# A helical minibinder against RecX

A tryptophan, large and aromatic, sits in a loop of the regulatory protein RecX from Pseudidiomarina, near helices that mix leucines with charged residues. This protein was the target for a 64-residue minibinder. Every structure here was computed, and every effect rests on a model's assessment of the interface, with nothing measured.

Target sequence: MVAEEATSEELRVQAEESLLRLLGRREHSQFELRQKLRQRGFPNDIIQALLVKAETNGWQSDERYTEIWLRQQLATGNGPLKIKAKAASKGIGSELLDHALMQAEPDWVAIGFEQLCKRFGAAPAAQKSEREKRMRYLQGRGFNFDHVKQILAQQNASDDAHSY

Starting binder: SREEKRKRIIKELIEARQSLFRETEAFARSGGRPRNPVAALRQIARSRERVEALQRALEEELAR

Backbone model:
């Protein structure tokens, strides 16, 4: 009885130290913390109680993590399809991501246009094969077909204005 | 002890990040126009500097 209680208390202390070290390096989602603590061998009931404590104390917040992570994704120039796919692997729920996206109100065409120009320069594609390459590039960054069309049309309009 | 000092630095760093997040979120919700924008930006800058100082302190402690 006493040895079991001391062992359980020792595991709780070790798990909290492990969690604090993880959070000391960066923000984490609850999903990431659960995975890392399970990998370190802590029992699930201890992990669950610790995650509740961390959230209650404000040490961890999925909302805060999602906001910071999304900002980094937008600065990288990723489109909405890629962001949504990557969020799933980070344990970010779709409702929380959609909320963060609605608050950020990203201009997907402007984001994609900046990436297109950085990669290919300002001039529109001279040939059909180059246009197809640029479409594949933007699709690979996670922009949907409608956005890709608008991004390429914007580059053409800029060239037409320059011609004048 | 070293372990206790490291744990204290980590907790302070977490709390500083929480404060910085809250302050920057409040500034954004105001549309960049809080009641006193100079004071708000100054507070954000102080909070950012505190986070950076605590990050350096943690790195120094871990290097020992």
């Amino acid at each position: 009885m006493v040895a079991e209680e001391a062992t359980s208390e020792e595991l709780r202390v070790q798990a909290e130290e492990s969690l604090l070290r993880l959070l000391g390096r960066r923000e984490h989602s609850q999903f990431e913390l659960r995975q890392k603590l399970r990998q370190r061998g802590f029992p699930n009931d201890i992990i669950q109680a610790l995650l509740v404590k961390a959230e209650t104390n404000g040490w961890q917040s999925d909302e805060r993590y999602t906001e910071i992570w999304l900002r980094q994704q937008l600065a990288t120039g990723n489109g909405p399809l890629k962001i949504k796919a990557k969020a799933a692997s980070k344990g970010i729920g779709s409702e929380l991501l959609d909320h963060a996206l609605m608050q950020a109100e990203p201009d997907w065409v402007a984001i994609g246009f900046e990436q297109l120009c950085k990669r290919f320069g300002a001039a529109p594609a001279a040939q059909k094969s180059e246009r197809e390459k640029r479409m594949r590039y933007l699709q690979g960054r996670g922009f949907n077909f409608d956005h890709v069309k608008q991004i390429l049309a914007q580059q053409n309009a800029s060239d037409d204005a320059h011609s004048y | 002890s070293r372990e206790e000092k490291r744990k204290r630095i980590i907790k302070e760093l977490i709390e500083a990040r929480q404060s910085l997040f809250r302050e920057t979120e409040a500034f954004a919700r105001s549309g960049g126009r809080p009641r006193n924008p100079v004071a708000a930006l100054r507070q954000i800058a102080r909070s950012r500097e505190r986070v950076e100082a605590l990050q350096r302190a943690l790195e120094e402690e871990l290097a020992r």

Each round was compared with the reference, the best design up to that point. The first reference, the starting binder, had no reliable placement on the target.

## Round 1: glutamine in place of Glu3, phenylalanine in place of Arg17

Neither Glu3 nor Arg17, both in the binder's first helix, had an identifiable partner. The variant with glutamine and phenylalanine at these positions showed a predicted loss in affinity. It too lacked a reliable placement, so contacts could not explain the loss.

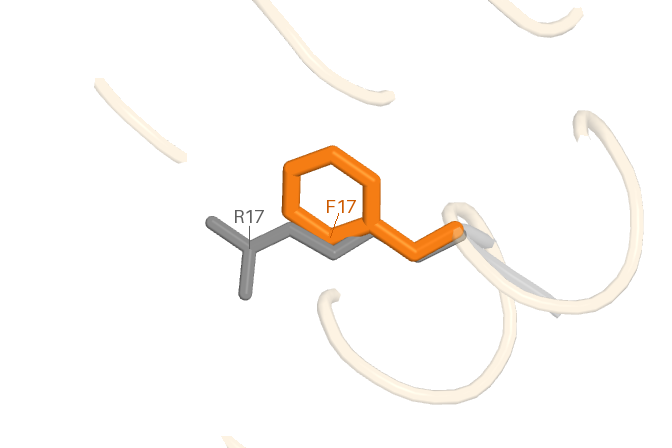
Phenylalanine (orange) in place of binder Arg17 (gray), with the old binder laid onto the new pose and no target residue (blue in the close-ups) near enough to draw. In every panel, a dashed line is a polar contact in that particular model; the description keeps to bonds found in a majority of the models.

## Round 2: tyrosine in place of Arg6

Binder Arg6, also without a defined partner, became tyrosine. The variant was predicted to associate about as readily as the reference. The tyrosine lay against target Arg21 and hydrogen-bonded to it, but this pairing was not enough for the substitution to be kept.

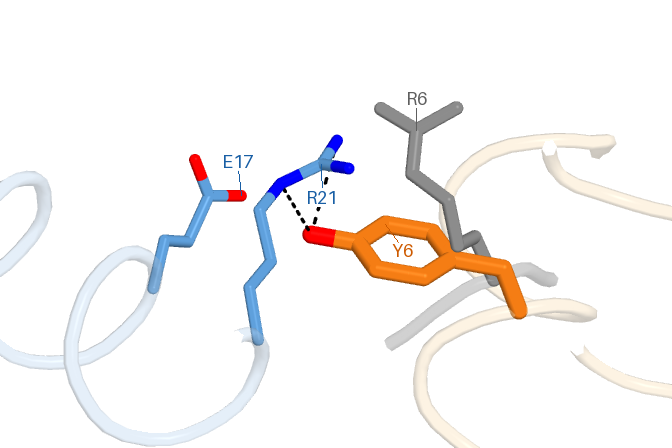
Tyrosine in place of binder Arg6, with target Glu17 and Arg21.

## Round 3: aspartate in place of Arg17

Aspartate reversed the charge of binder Arg17, whose contacts were still unknown. The binder's predicted grip loosened. Again no dependable pose emerged to suggest why, and the starting binder remained the reference.

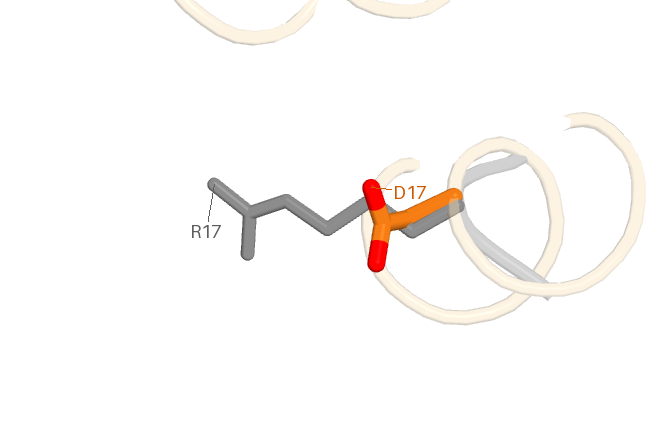
Aspartate in place of binder Arg17, with the old binder laid onto the new pose and no target residue near enough to draw.

## Round 4: isoleucine in place of Lys11

Isoleucine replaced Lys11, a first-helix residue with no established contact. The computed outcome for engagement of the target was an improvement, and the variant became the reference. Ile11 rested against Leu20 on a target helix. Exchanging a flexible, charged side chain for a branched hydrocarbon probably gave the binder a nonpolar surface on which to settle.

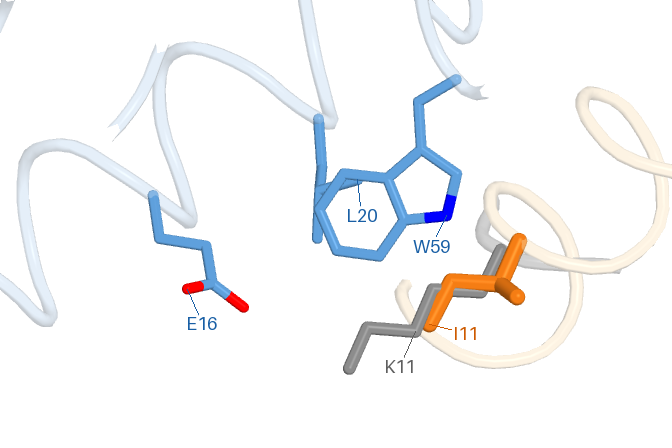
Isoleucine in place of binder Lys11, with target Glu16, Leu20 and Trp59.

## Round 5: arginine in place of Glu3

Binder Glu3 lay close to the like charge of target Glu17. With arginine in its place, the model gave a gain in affinity, and this became the new reference.

Arg3 lay along target Val13 and Glu17, plausibly removing a repulsion while adding contact through its long stem. Farther along, binder Glu25 left the vicinity of target Glu67 and formed a salt bridge with Arg71. The gain came even though binder Lys7 approached target Lys53 and binder Leu58 lost touch with target Gly24.

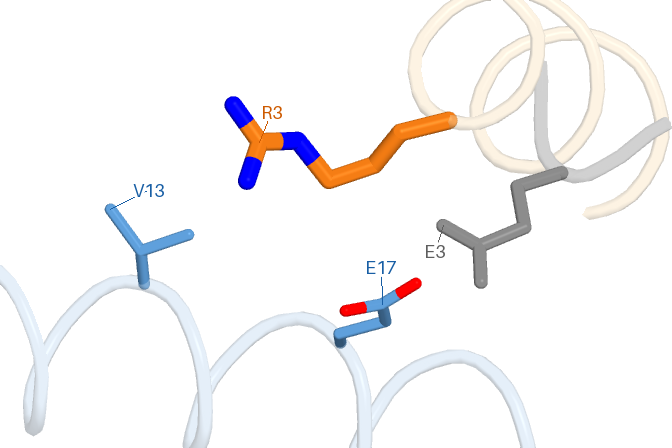
Arginine in place of binder Glu3, with target Val13 and Glu17.

## Round 6: glutamate in place of Arg6, histidine in place of Leu62

Binder Arg6 formed a salt bridge with target Glu17 but sat near target Arg21, which Leu62 of the binder's second helix just grazed. With glutamate and histidine, respectively, the variant was expected to associate about as readily as the reference, and was not adopted.

Glu6 bridged to Arg21, while His62 found no lasting contact. Flanked by opposite charges on the target, position 6 seemed to have traded one partner for another.

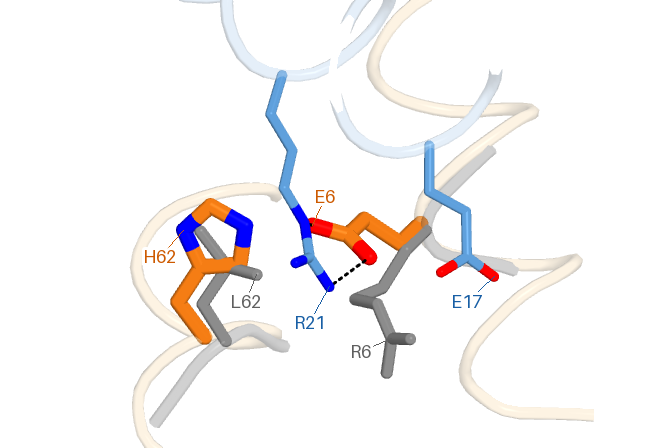
Glutamate in place of binder Arg6 and histidine in place of Leu62, with target Glu17 and Arg21.

## Round 7: glutamate in place of Ile14

Binder Ile14, nestled against target Leu23 and the loop tryptophan, Trp59, became glutamate. The modelled grip loosened sharply, and the binder no longer had a dependable pose. A carboxylate between these side chains would presumably have shed water without finding a compensating charge.

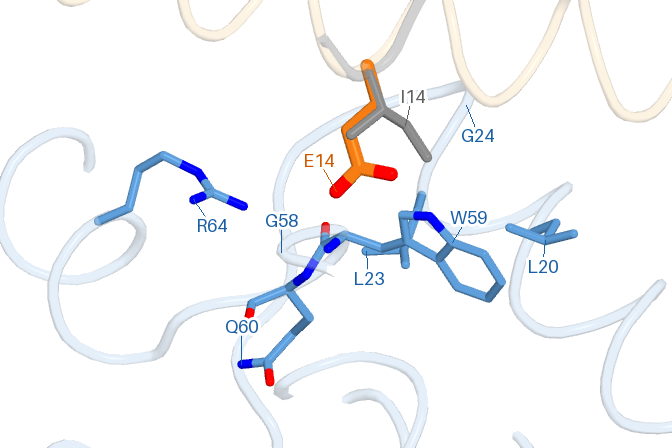
Glutamate in place of binder Ile14, laid onto the earlier pose, with target residues including Leu20, Leu23, Trp59 and Arg64.

## Round 8: lysine in place of Arg3, isoleucine in place of Thr24

Binder Arg3 lay along target Val13 and Glu17, while binder Thr24 only brushed target Arg71. The predicted outcome of substituting lysine and isoleucine was a large loss of engagement.

Lys3 kept the positive charge but scarcely reached Glu17 and lost Val13. Ile24 remained as marginal as the threonine. Lysine may have been a poor stand-in for arginine, but the two substitutions could not be judged separately.

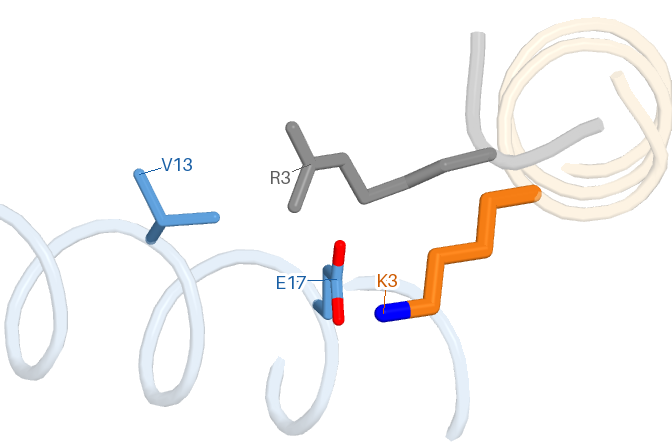
Lysine in place of binder Arg3, with target Val13 and Glu17.

## Round 9: glycine in place of Ile10, isoleucine in place of Gln18

Binder Ile10 touched target Leu20 and Arg21. Binder Gln18 hydrogen-bonded to the backbone of target Gly58 and leaned on Arg64. The variant with glycine at 10 and isoleucine at 18 showed a computed gain in affinity, and both were carried forward.

Gly10 made no steady contact, while Ile18 met target Trp59 and Arg64. Binder Ile11 and Ile14 gained contact with target Leu20, as binder Lys7 lost it and binder Arg17 gave up a hydrogen bond to the backbone of target Gly24. Removing bulk at 10 may have let the helix reseat while Ile18 extended the nonpolar face, although neither substitution was tested alone.

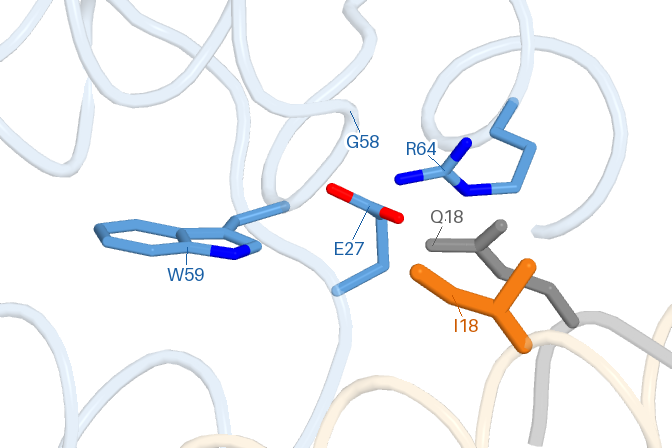
Isoleucine in place of binder Gln18, with target Glu27, Gly58, Trp59 and Arg64.

## Round 10: histidine in place of Leu13, threonine in place of Ile18

Binder Leu13 covered target Gly24, and Ile18 spanned target Trp59 and Arg64. With histidine and threonine in their places, the variant was predicted to associate far less readily than the reference.

His13 still covered Gly24, but Thr18 retained only Arg64. Binder Arg17 regained its hydrogen bond to Gly24, and binder Leu62 left target Arg21. Losing contact with the tryptophan was a plausible cost, though the more polar residue at 13 could also have contributed.

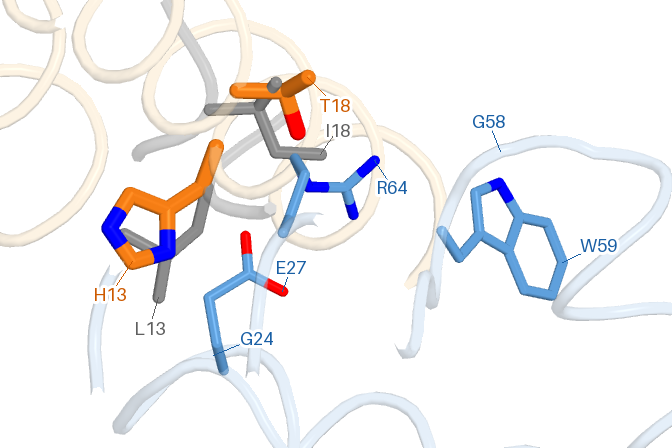
Threonine in place of binder Ile18 and histidine in place of Leu13, with target Gly24, Glu27, Gly58, Trp59 and Arg64.

## Round 11: methionine in place of Arg17

Binder Arg17 hydrogen-bonded to the backbone of target Leu23 and lay against loop residues Arg26 and Glu27. Methionine in its place loosened the predicted grip.

Met17 touched target Leu23, Gly24 and Arg26 without the hydrogen bond, and binder Ile18 slipped off Trp59. New contacts, from binder Phe21 to target Glu67 and from binder Gln55 to the Gly24 backbone, did not compensate. The end of this target helix appeared to favor a hydrogen-bond donor, something the earlier phenylalanine and aspartate also lacked.

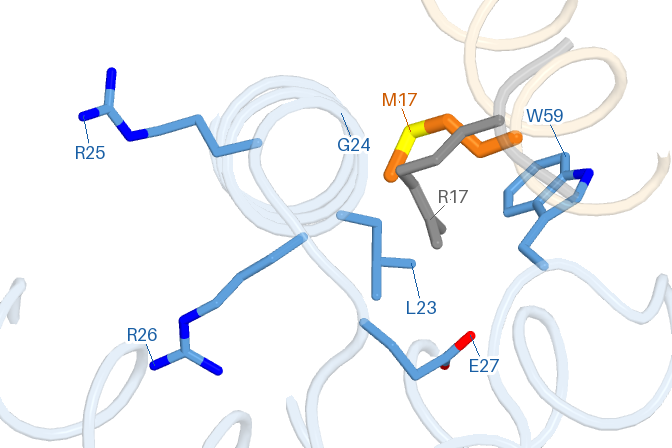
Methionine in place of binder Arg17, with target Leu23, Gly24, Arg25, Arg26, Glu27 and Trp59.

## Round 12: phenylalanine in place of Arg6

Binder Arg6, salt-bridged to target Glu17, became phenylalanine. Computed engagement was essentially unchanged, and the reference stood. The ring lay on target Glu17 and Arg21, and binder Lys7 returned to target Leu20. Together with the tyrosine and glutamate results, this suggested a tolerant position where one kind of contact could replace another.

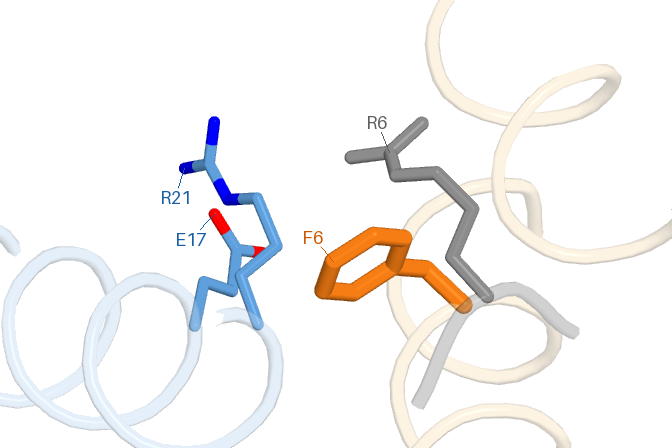
Phenylalanine in place of binder Arg6, with target Glu17 and Arg21.

## Round 13: glutamate in place of Arg3, lysine in place of Ile11

Binder Arg3 touched target Val13 and by now formed a salt bridge with Glu17, while binder Ile11 contacted target Leu20 and Trp59. Restoring the original glutamate and lysine gave a large predicted loss in affinity.

No reliable pose survived. Each reversal undid an earlier gain, and Gly10 and Ile18 evidently could not hold the modelled interface without those residues.

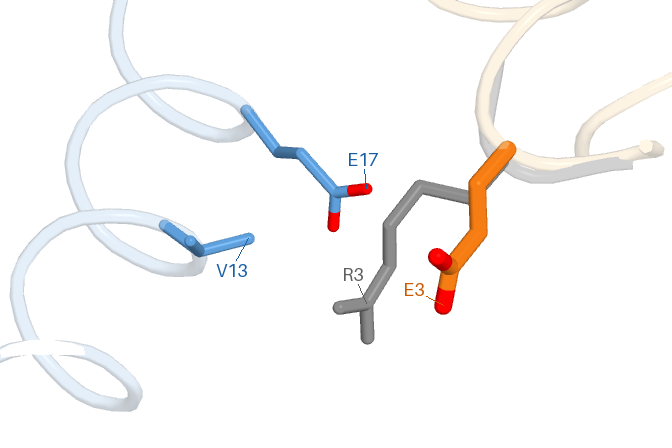
Glutamate in place of binder Arg3, laid onto the earlier pose, with target Val13 and Glu17.

## Round 14: leucine in place of Lys7, aspartate in place of Leu62

Binder Lys7 formed a salt bridge with target Glu16, despite the nearby Lys53, and binder Leu62 rested on target Arg21. The variant with leucine at 7 and aspartate at 62 was expected to associate less readily than the reference.

Leu7 touched target Glu17, against which binder Arg3 no longer packed, and Asp62 bridged to Arg21. The new ion pair may have been worth less than the one surrendered, but the cost could not be assigned to either substitution.

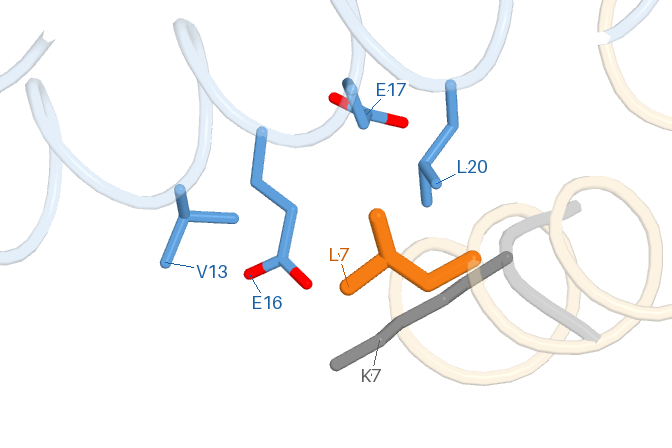
Leucine in place of binder Lys7, with target Val13, Glu16, Glu17 and Leu20.

## Round 15: phenylalanine in place of Arg3

Phenylalanine replaced binder Arg3, the partner of target Val13 and Glu17. The modelled grip loosened. The ring kept Val13 but lost both the packing and the salt bridge with Glu17, suggesting that nonpolar bulk alone did not reproduce what arginine offered.

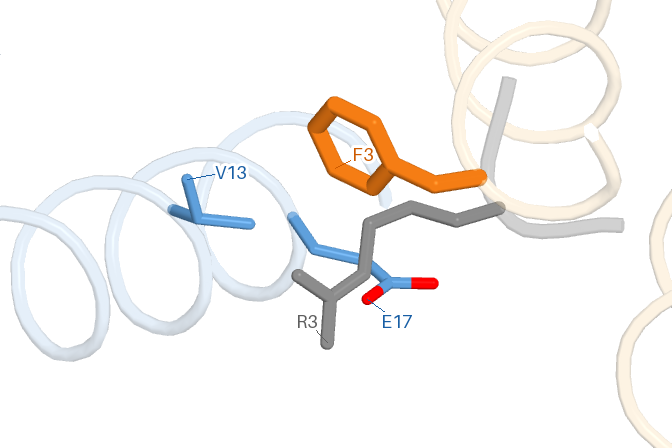
Phenylalanine in place of binder Arg3, with target Val13 and Glu17.

## Round 16: methionine in place of Ile14

Binder Ile14, by now touching target Leu20, Leu23 and Trp59, became methionine. The predicted outcome was a large loss of engagement, with no trustworthy pose. Methionine is also hydrophobic, but longer, unbranched and more flexible, so this part of the target seemed to discriminate by shape as well as polarity.

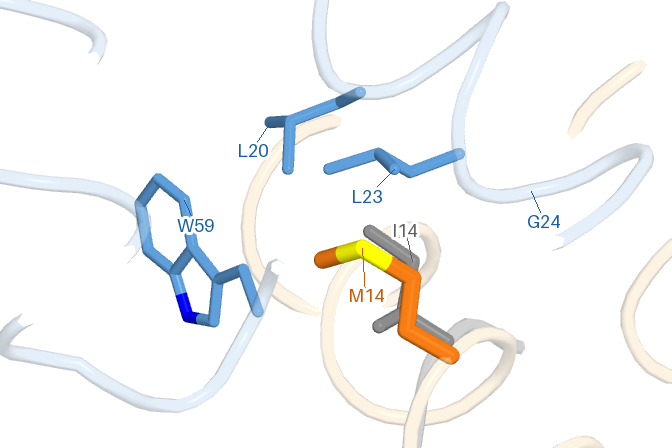
Methionine in place of binder Ile14, with target Leu20, Leu23, Gly24 and Trp59.

## Round 17: glutamine in place of Arg3 and of Phe21

Binder Arg3 engaged target Val13 and Glu17, and binder Phe21 lay on target Arg64 and Ile68. Glutamine at both positions gave no appreciable change in computed affinity, and the reference stood.

Gln3 retained only Val13, and Gln21 only Ile68. Either the lost contacts mattered little in this combination, or a benefit at one position offset a cost at the other.

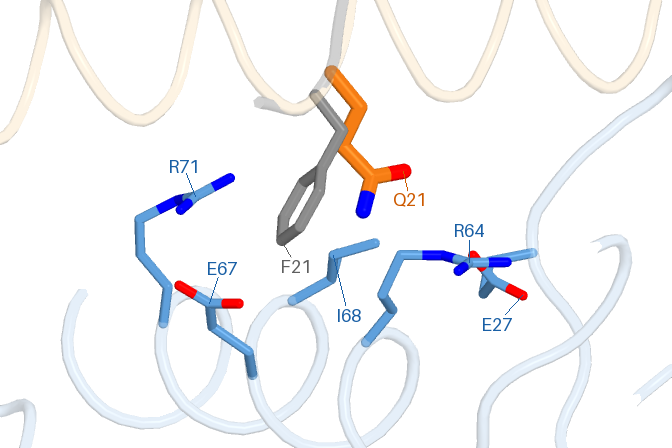
Glutamine in place of binder Phe21, with target Glu27, Arg64, Glu67, Ile68 and Arg71.

## Round 18: aspartate in place of Phe21

Binder Phe21, resting on target Arg64 and Ile68, became aspartate. The variant was predicted to associate more readily than the reference and succeeded it.

Asp21 touched only Ile68 and formed no salt bridge. Binder Arg17 gained a hydrogen bond to the backbone of target Arg26, though it also neared Arg64. Binder Glu25 reached Ile68, and Arg3 stopped packing against target Glu17. The smaller side chain may have let its neighbors settle, and its charge may have suited the nearby target arginines, but its own contact did not explain the gain.

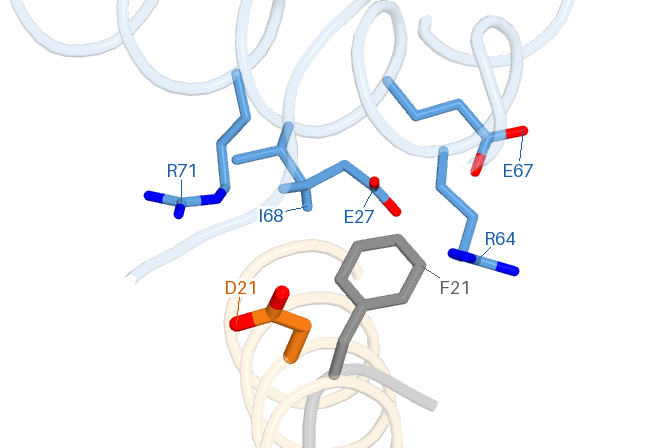
Aspartate in place of binder Phe21, with target Glu27, Arg64, Glu67, Ile68 and Arg71.

## Round 19: threonine in place of Ile14

Threonine replaced binder Ile14, still seated against target Leu20, Leu23 and Trp59. The predicted grip loosened greatly, and the pose became unreliable. Threonine shares isoleucine's branching but is smaller and carries a hydroxyl, so it probably left this nonpolar surface poorly filled.

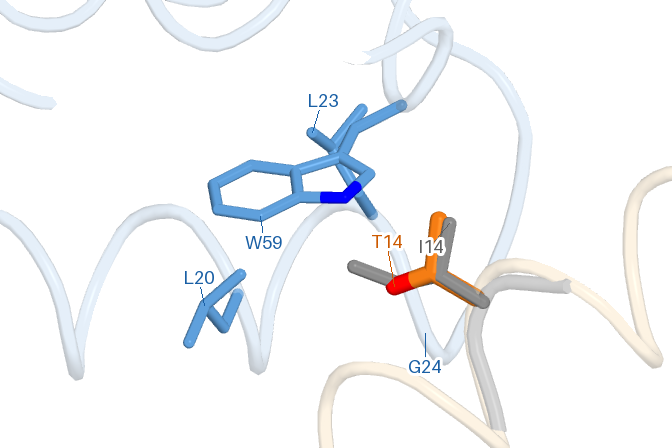
Threonine in place of binder Ile14, laid onto the earlier pose, with target Leu20, Leu23, Gly24 and Trp59.

## The resulting design and the target's preferences

The best design came from round 18 and differed from the start by Arg3, Gly10, Ile11, Ile18 and Asp21. It was predicted to bind far better than the starting binder, with a confidently modelled interface.

Its sequence: SRREKRKRIGIELIEARISLDRETEAFARSGGRPRNPVAALRQIARSRERVEALQRALEEELAR

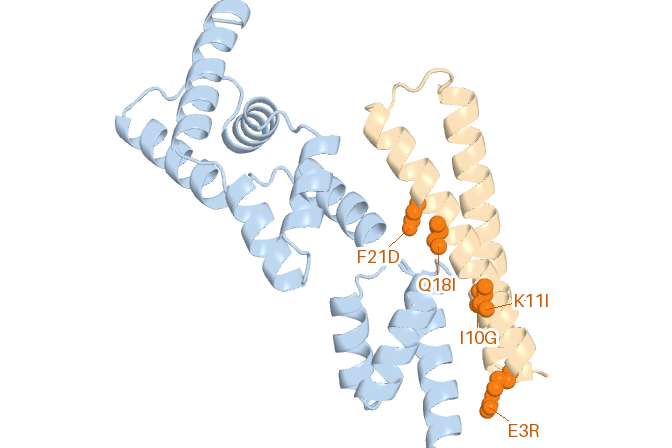
The whole final complex, with the target pale blue, the binder pale orange and the side chains that differ from the start as orange spheres.

The predictions favored a row of isoleucines at binder positions 11, 14 and 18, all touching target Trp59, with the first two also meeting Leu20. Position 14 was the most exacting, rejecting a charge, a longer hydrophobic chain and a smaller polar one. Ile18 arrived together with Gly10, so the support was for that pair. Binder Leu13 and Leu62 added contacts with target Gly24 and Arg21, but were never varied alone.

Around this core, the predictions favored arginine at binder position 17, hydrogen-bonded to the backbone of target Leu23 and Arg26 and salt-bridged to Glu27. Near the target's Val13, Glu16 and Glu17, they favored arginine at 3 and, less certainly, lysine at 7, while position 6 accepted varied chemistry. Toward target Ile68 and Arg71, aspartate did better than phenylalanine at 21, and binder Glu25 supplied a salt bridge.

The choices to avoid, by the same predictions, were charged or polar side chains facing the tryptophan, a change of shape at 14, an acid or an aromatic ring at 3, and a residue at 17 unable to donate hydrogen bonds.